Scientist: The target is an AP2 domain-containing protein from the Rhizobium/Agrobacterium group, possibly just one domain of it. Our nanobody is modelled against its N-terminal stretch, a helix near its C-terminus and the loop after that helix.

The target sequence is: MISFDYTDGAGVYAGKATRGRSGLRYRRFETAAEALRFAVEDMPGAQQRGSLLEVNEARFDHNQIRALYDAPDYPLSRRSK

The starting nanobody is: AVQLQASGGGFVQPGGSLRLSCAASGFTSSIIVMGWFRQAPGKEREFVSYINLITGRTYYEDSVKGRFTISRDNSKNTVYLQMNSLRAEDTATYYCAANSAGDIRGGGYAYWGQGTQVTVSS

Computed backbone of the complex, before any changes:
């Protein structure tokens, strides 16, 4: 099983429509927790469905992103914006 | 959608052991966290144990620490609760649940299994 800690560095690739209009969008974050929050709270909904989280060479799809963000032991405050 | 089925309950003497299983089917790749809960007749449902399957973090209700162990098999489809040194107060219906939003101990899990009965009696 591939695993990571929420404090590991991570990247987010933006959703499915991005490649056709503006190319693939990628953002790097110091922590996976911050990457998850961006992917769920900050990204426009149209980009979320096709998004990928990348941590330590592992990739997580939109459903896994939401589950990781929603996890009870998620370390950051939700709705901080 | 995900379906969960808890099994492995039964009758056991005090001091005995049981292993509960929670088998997942359907879209199981979406399962990131799992929990076990229990409910005795006339009592509120209570938290037993939790695992984050990605980070490996586990948590246990204080009364079961050192006696119960949550784990999963290599296939990612089954989670176990190994229950040792069982006591009469462990008698309850045990439920497994997956993918909580919020508190580990809260009932806000997205998916719930049917319960399996554990009875500890002399």

Colleague: The structures and all effects on binding are computed predictions, not measurements. Numbering runs sequentially along each chain, without an antibody numbering scheme.

Scientist: In the binder's CDR2, Ile54 rests against the target's Ser3, Phe4 and Leu68. Is the Ile54Leu candidate an improvement over the parent sequence?

Colleague: No, it's predicted to be a step backward. The complex has no reliable modelled arrangement, so contacts can't explain the loss. Leucine is similarly hydrophobic, which suggests that isoleucine's shape matters.

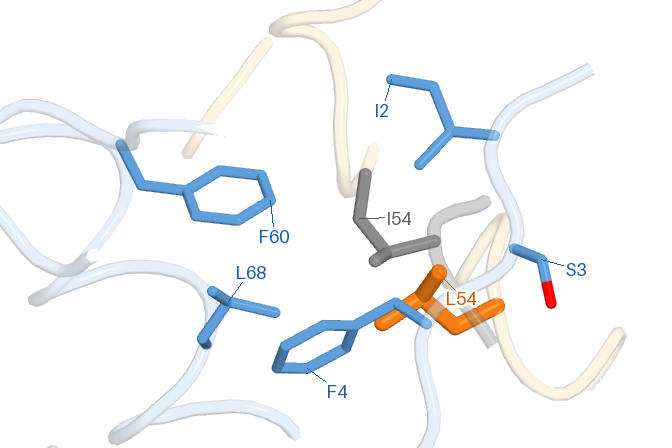
Ile54Leu, with the old side chain gray, the new one orange, and target residues Ile2, Ser3, Phe4, Phe60 and Leu68 blue. The close-ups each come from a single predicted structure, whose polar contacts are dashed; the text follows the consensus of the predictions, so the two can differ.

Scientist: Tyr59, also in CDR2, contacts the target's Asp73. What is the net effect of Tyr59Ile?

Colleague: A net gain in predicted binding, so it joins the parent sequence. Ile59 lies against the target's Pro72 instead, and a compact hydrophobic side chain probably suits that nonpolar ring.

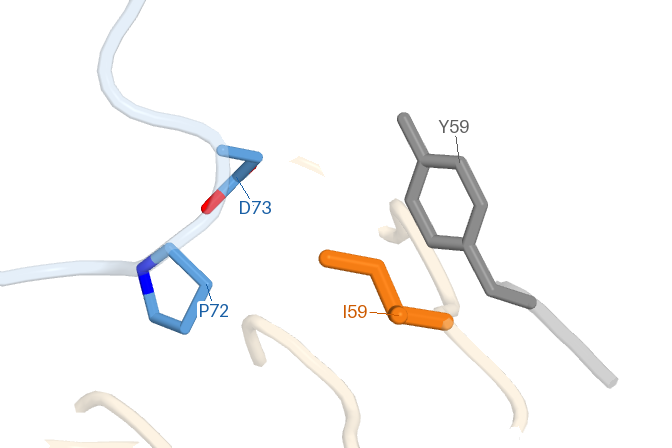
Tyr59Ile beside target residues Pro72 and Asp73.

Scientist: The binder's Arg57, in the same loop, leans on the target's Asp73. Does Arg57Ser reduce affinity?

Colleague: Yes, predicted affinity falls, and the edit is dropped. Serine still touches Asp73, and framework Asn74 picks up the target's Met1. Losing a positive charge beside an aspartate is the likely cost.

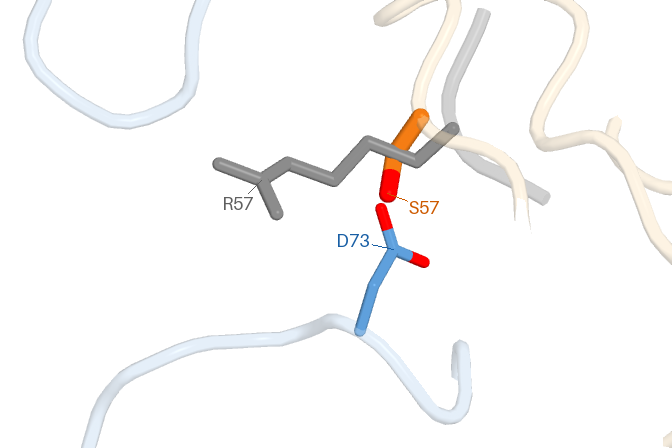
Arg57Ser beside target residue Asp73.

Scientist: With Ile59 in place, the binder's Ile54 touches the target's Ser3, Phe4, Phe60 and Leu68, and shares a backbone hydrogen bond with Phe4. Does Ile54Leu leave affinity intact in this background?

Colleague: No, computed affinity drops sharply, so Ile54 stays. Again the binder can't be placed with confidence. Moving the side chain's branch one carbon outward may spoil its fit among those hydrophobic residues.

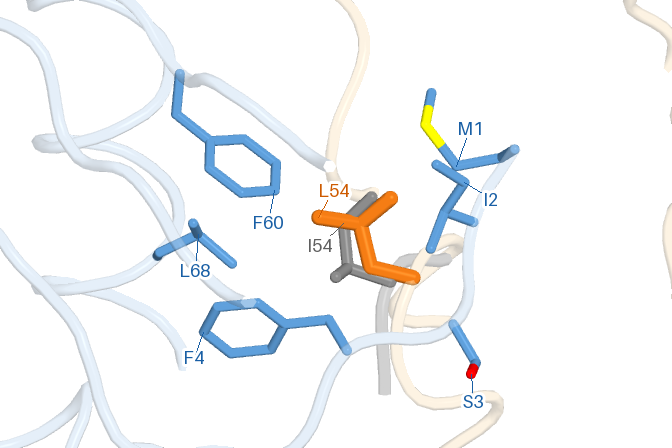
Ile54Leu with target residues Met1, Ile2, Ser3, Phe4, Phe60 and Leu68.

Scientist: In CDR3, Ile104 sits against the target's Pro72. Would Ile104Leu disrupt binding?

Colleague: No, it's predicted to enhance binding, and it's carried forward. Leu104 touches the same proline, so the contacts don't explain the gain. Its branching may simply fit that surface better.

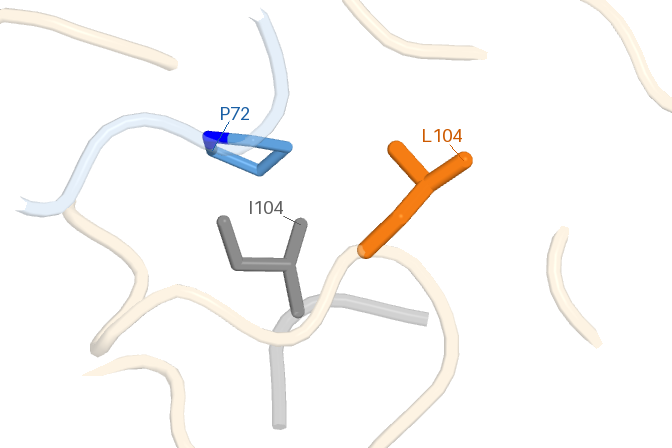
Ile104Leu at target residue Pro72, with the old binder laid onto the new pose.

Scientist: Ser100 in CDR3 only grazes the target's Asp70. Is Ser100Arg expected to keep, gain or lose binding?

Colleague: It's expected to lose binding, so serine stays. Arginine forms a salt bridge with Asp70 but also comes close to the target's Arg66. Repulsion between the positive charges, or the added bulk, may outweigh the bridge.

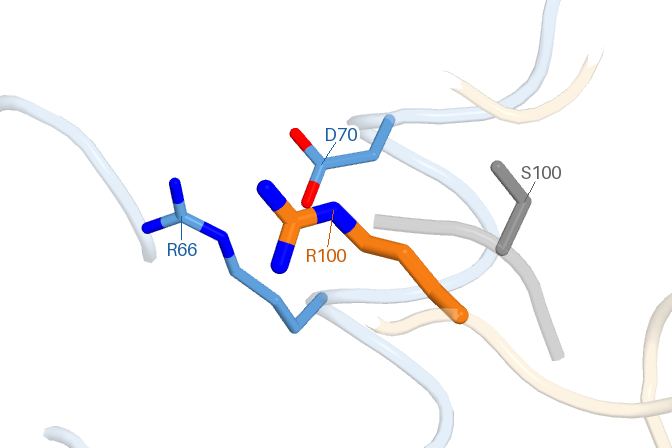
Ser100Arg near target residues Arg66 and Asp70, with the old binder laid onto the new pose.

Scientist: Back to the binder's Ile54, nestled against the target's Ser3, Phe4, Phe60 and Leu68. Does Ile54His improve on the parent sequence?

Colleague: No, it's a large predicted step backward. His54 makes backbone hydrogen bonds with Ser3 and Phe4, adds another bond to Ser3 and touches both phenylalanines, while the binder's Thr55 reaches Phe4. But the Leu68 contact is gone, and polar bonds apparently can't replace isoleucine's hydrophobic fit.

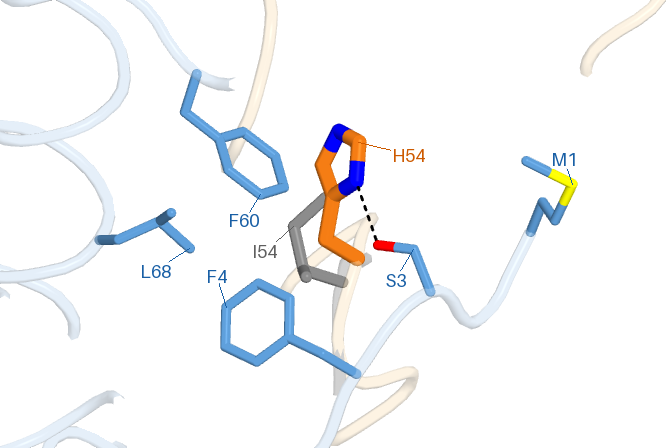
Ile54His with target residues Met1, Ser3, Phe4, Phe60 and Leu68.

Scientist: What is the net effect of Ile54Glu, starting from those same isoleucine contacts?

Colleague: A large net loss in predicted binding, so isoleucine remains. There is no dependable structure to read contacts from, but burying a negative charge among phenylalanines and a leucine is probably costly.

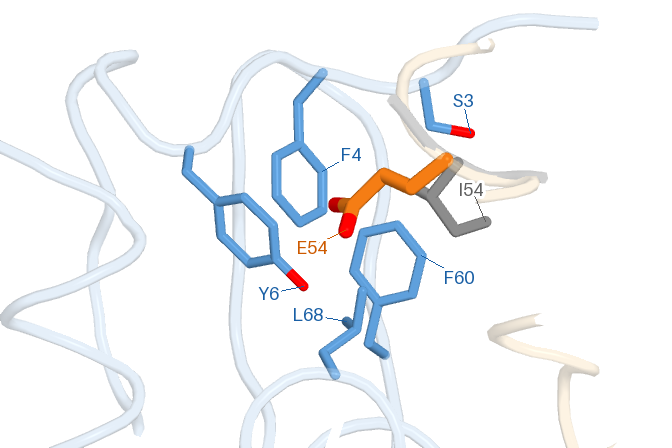
Ile54Glu laid onto the earlier design's pose, with target residues Ser3, Phe4, Tyr6, Phe60 and Leu68.

Scientist: The binder's Arg57 still contacts the target's Asp73. Does Arg57Lys reduce affinity?

Colleague: No, it raises predicted affinity and enters the parent sequence. Lysine keeps both the contact and the positive charge. The contacts don't distinguish the two, though its smaller tip may sit more easily beside the aspartate.

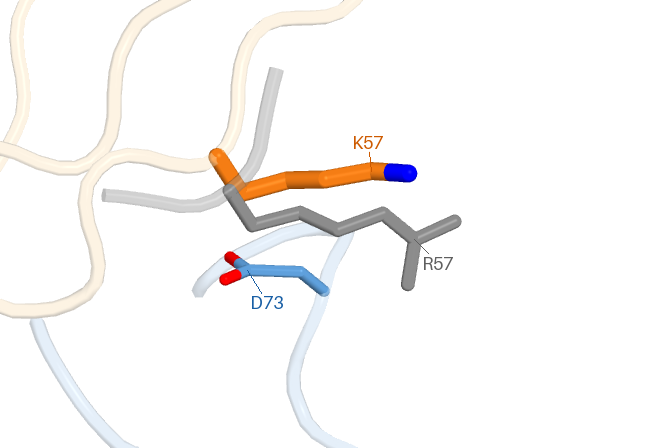
Arg57Lys beside target residue Asp73.

Scientist: Now Lys57 holds that contact with the target's Asp73. Does Lys57Gly leave affinity intact?

Colleague: No, modelled affinity drops steeply, and lysine is retained. Glycine hardly reaches Asp73. It removes both side chain and charge, and it may loosen CDR2 as well.

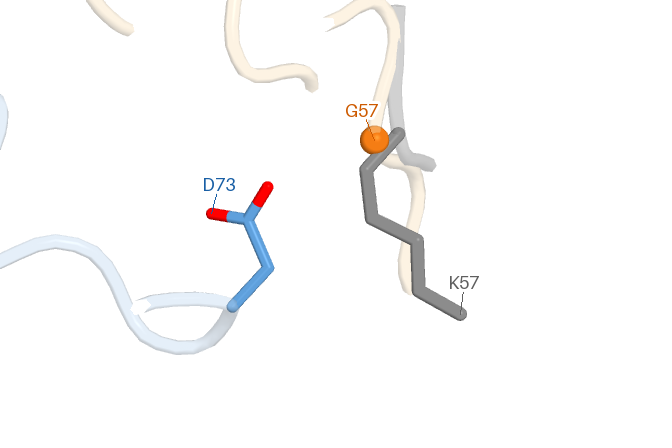
Lys57Gly beside target residue Asp73.

Scientist: Gly102 in CDR3 just brushes the target's Asp70. Would Gly102Tyr disrupt binding?

Colleague: Yes, binding is predicted to suffer, so glycine stays. Tyrosine makes the same marginal contact, which leaves the loss unexplained. Perhaps the loop needs a backbone shape that glycine adopts more easily.

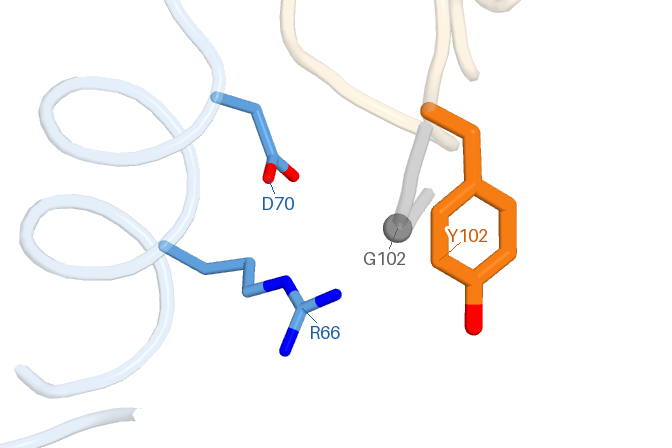
Gly102Tyr near target residues Arg66 and Asp70.

Scientist: The binder's Leu104 now touches both Asp70 and Pro72 on the target. Should we expect Leu104Val to keep, gain or lose binding?

Colleague: It's expected to lose a great deal, and it's set aside. Valine keeps only Pro72. The binder's Ile32 and Ile54 also lose the target's Phe60, and its Ser100 loses the target's Ala67, suggesting that the edit changes how the whole nanobody sits.

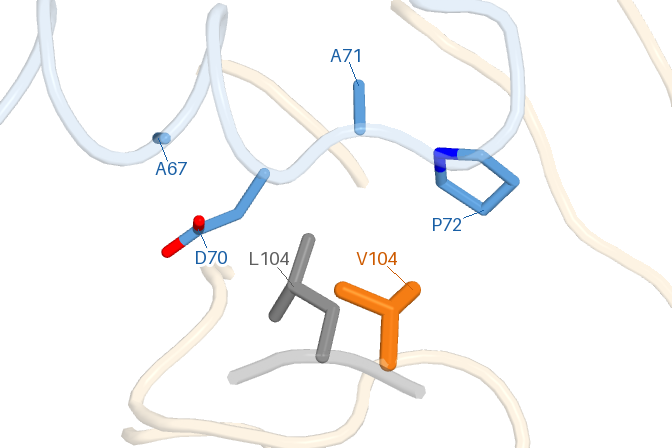
Leu104Val with target residues Ala67, Asp70, Ala71 and Pro72.

Scientist: In CDR1, Ser30 hydrogen-bonds through its backbone to the target's Gln64. Is the Ser30Gly candidate an improvement?

Colleague: No, it's predicted to be on par, so the parent sequence keeps serine. Glycine makes the same bond, presumably because that bond needs no side chain.

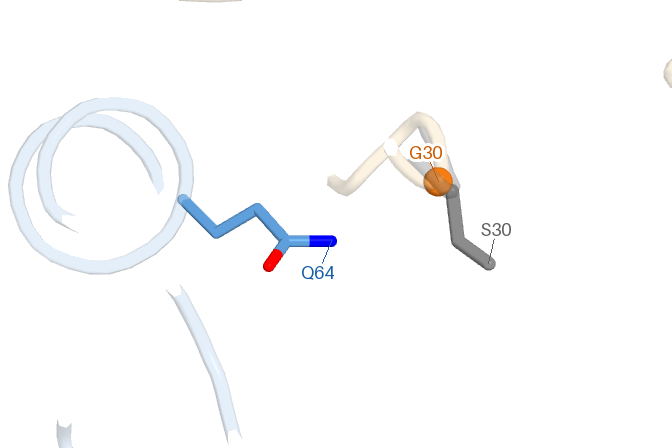
Ser30Gly beside target residue Gln64.

Scientist: Ile32, also in CDR1, fits against the target's Phe60 and helix residues Gln64, Ala67 and Leu68. What is the net effect of Ile32Tyr?

Colleague: A large loss in computed binding, so it isn't kept. Tyrosine touches only the target's Asn63 and Gln64. The binder's Val33, Thr55 and Ile59 gain contacts, but its Asn52 loses hydrogen bonds to the target's Tyr6 and Asp73. The ring is probably too large for this spot and shifts the interface.

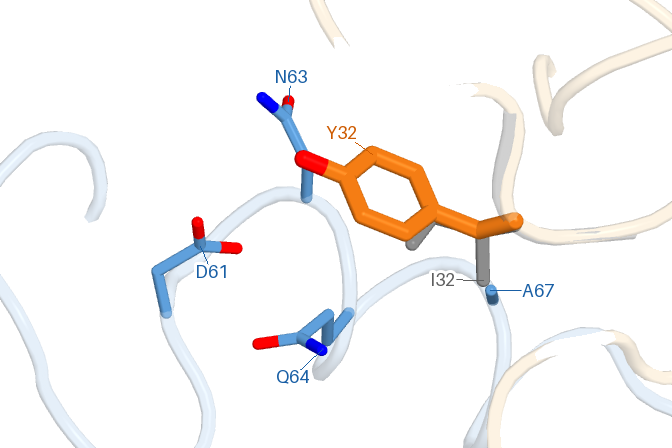
Ile32Tyr with target residues Asp61, Asn63, Gln64 and Ala67, the old binder laid onto the new pose.

Scientist: The binder's Leu104 spans the target's Asp70 and Pro72. Does Leu104Ile, restoring the starting residue, reduce affinity?

Colleague: Yes, predicted affinity falls greatly, so leucine stays. Isoleucine touches only Pro72. The binder's Ile54 loses the target's Phe60, and Ser100 in CDR3 loses its contact with the target's Ala67 and its hydrogen bond to Asp70. Isoleucine and valine both branch next to the backbone, which seems to fit poorly here.

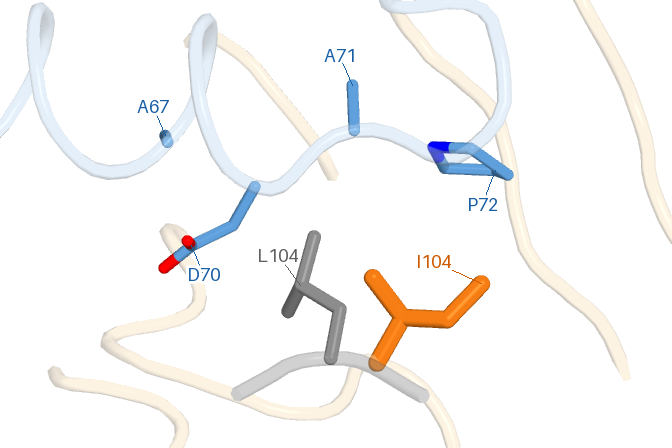
Leu104Ile with target residues Ala67, Asp70, Ala71 and Pro72.

Scientist: The binder's Ile59 rests on the target's Pro72. Does Ile59Ser leave affinity intact?

Colleague: No, predicted affinity drops, and Ile59 is retained. Serine makes no lasting contact with the target, probably being too short and polar to cover the proline ring.

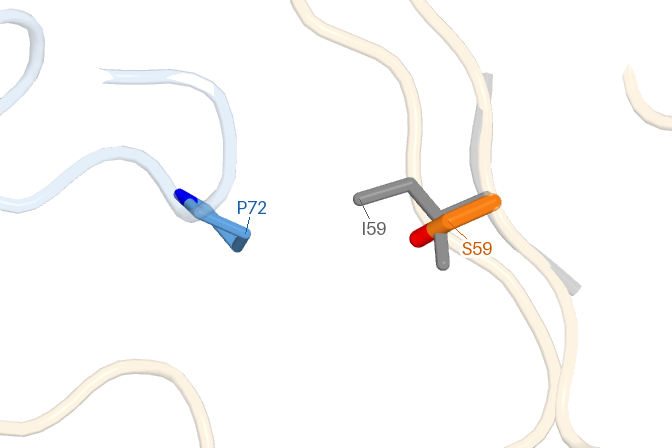
Ile59Ser beside target residue Pro72.

Scientist: The binder's Ser100 now touches the target's Ala67 and Asp70, hydrogen-bonding to the latter. Would Ser100Phe disrupt binding?

Colleague: Yes, modelled binding weakens, so serine remains. Phenylalanine contacts the target's Pro72 instead. The binder's Val33 and Tyr50 gain contacts, but its Ile32 and Ile54 lose the target's Phe60, and its Leu104 loses Asp70. Together with the arginine result, this suggests the position suits a small side chain.

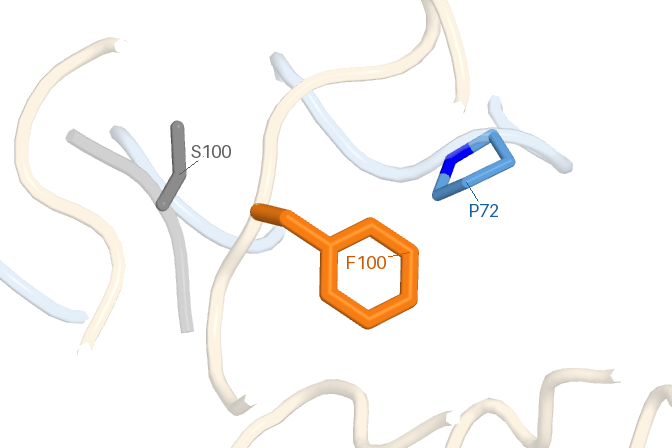
Ser100Phe at target residue Pro72, with the old binder laid onto the new pose.

Scientist: Which candidate ranks highest overall?

Colleague: Arg57Lys+Tyr59Ile+Ile104Leu. It's predicted to bind far better than the starting nanobody, with a confidently modelled interface.

Its sequence is: AVQLQASGGGFVQPGGSLRLSCAASGFTSSIIVMGWFRQAPGKEREFVSYINLITGKTIYEDSVKGRFTISRDNSKNTVYLQMNSLRAEDTATYYCAANSAGDLRGGGYAYWGQGTQVTVSS

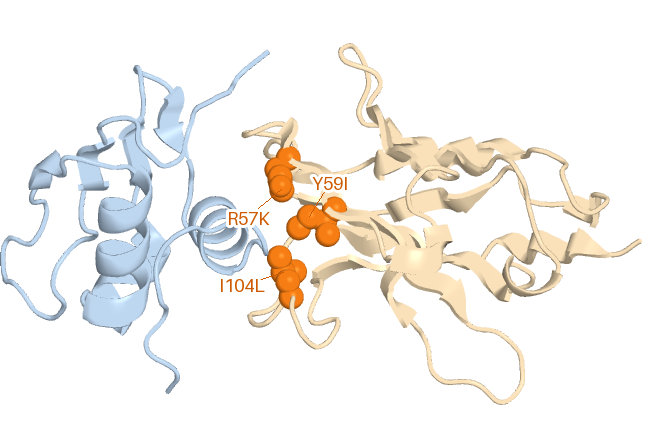
The whole final complex, with the target pale blue, the binder pale orange and the Arg57Lys+Tyr59Ile+Ile104Leu side chains as orange spheres.

Scientist: So what does this target want from a binder?

Colleague: The predictions favor isoleucine at binder positions 32 and 54, against the hydrophobic patch around the target's Phe60 and Leu68. At the target's Pro72, they favor aliphatic side chains, the binder's Ile59 and Leu104. Shape appears to matter alongside hydrophobicity, since position 54 prefers isoleucine to leucine and position 104 prefers the reverse.

Beside the target's Asp73, they favor a positive side chain at binder position 57, lysine over arginine. The binder's Tyr50, Asn52 and Thr55 hydrogen-bond to that aspartate, though no edit tests them. Small residues fare best in CDR3 at 100 and 102, with Ser100 bonding to the target's Asp70, while binder position 30 accepts serine or glycine.

On the binder, the predictions argue against bulky replacements at 32, 100 and 102, polar or charged ones at 54, very short ones at 57 and 59, and branching next to the backbone at 104.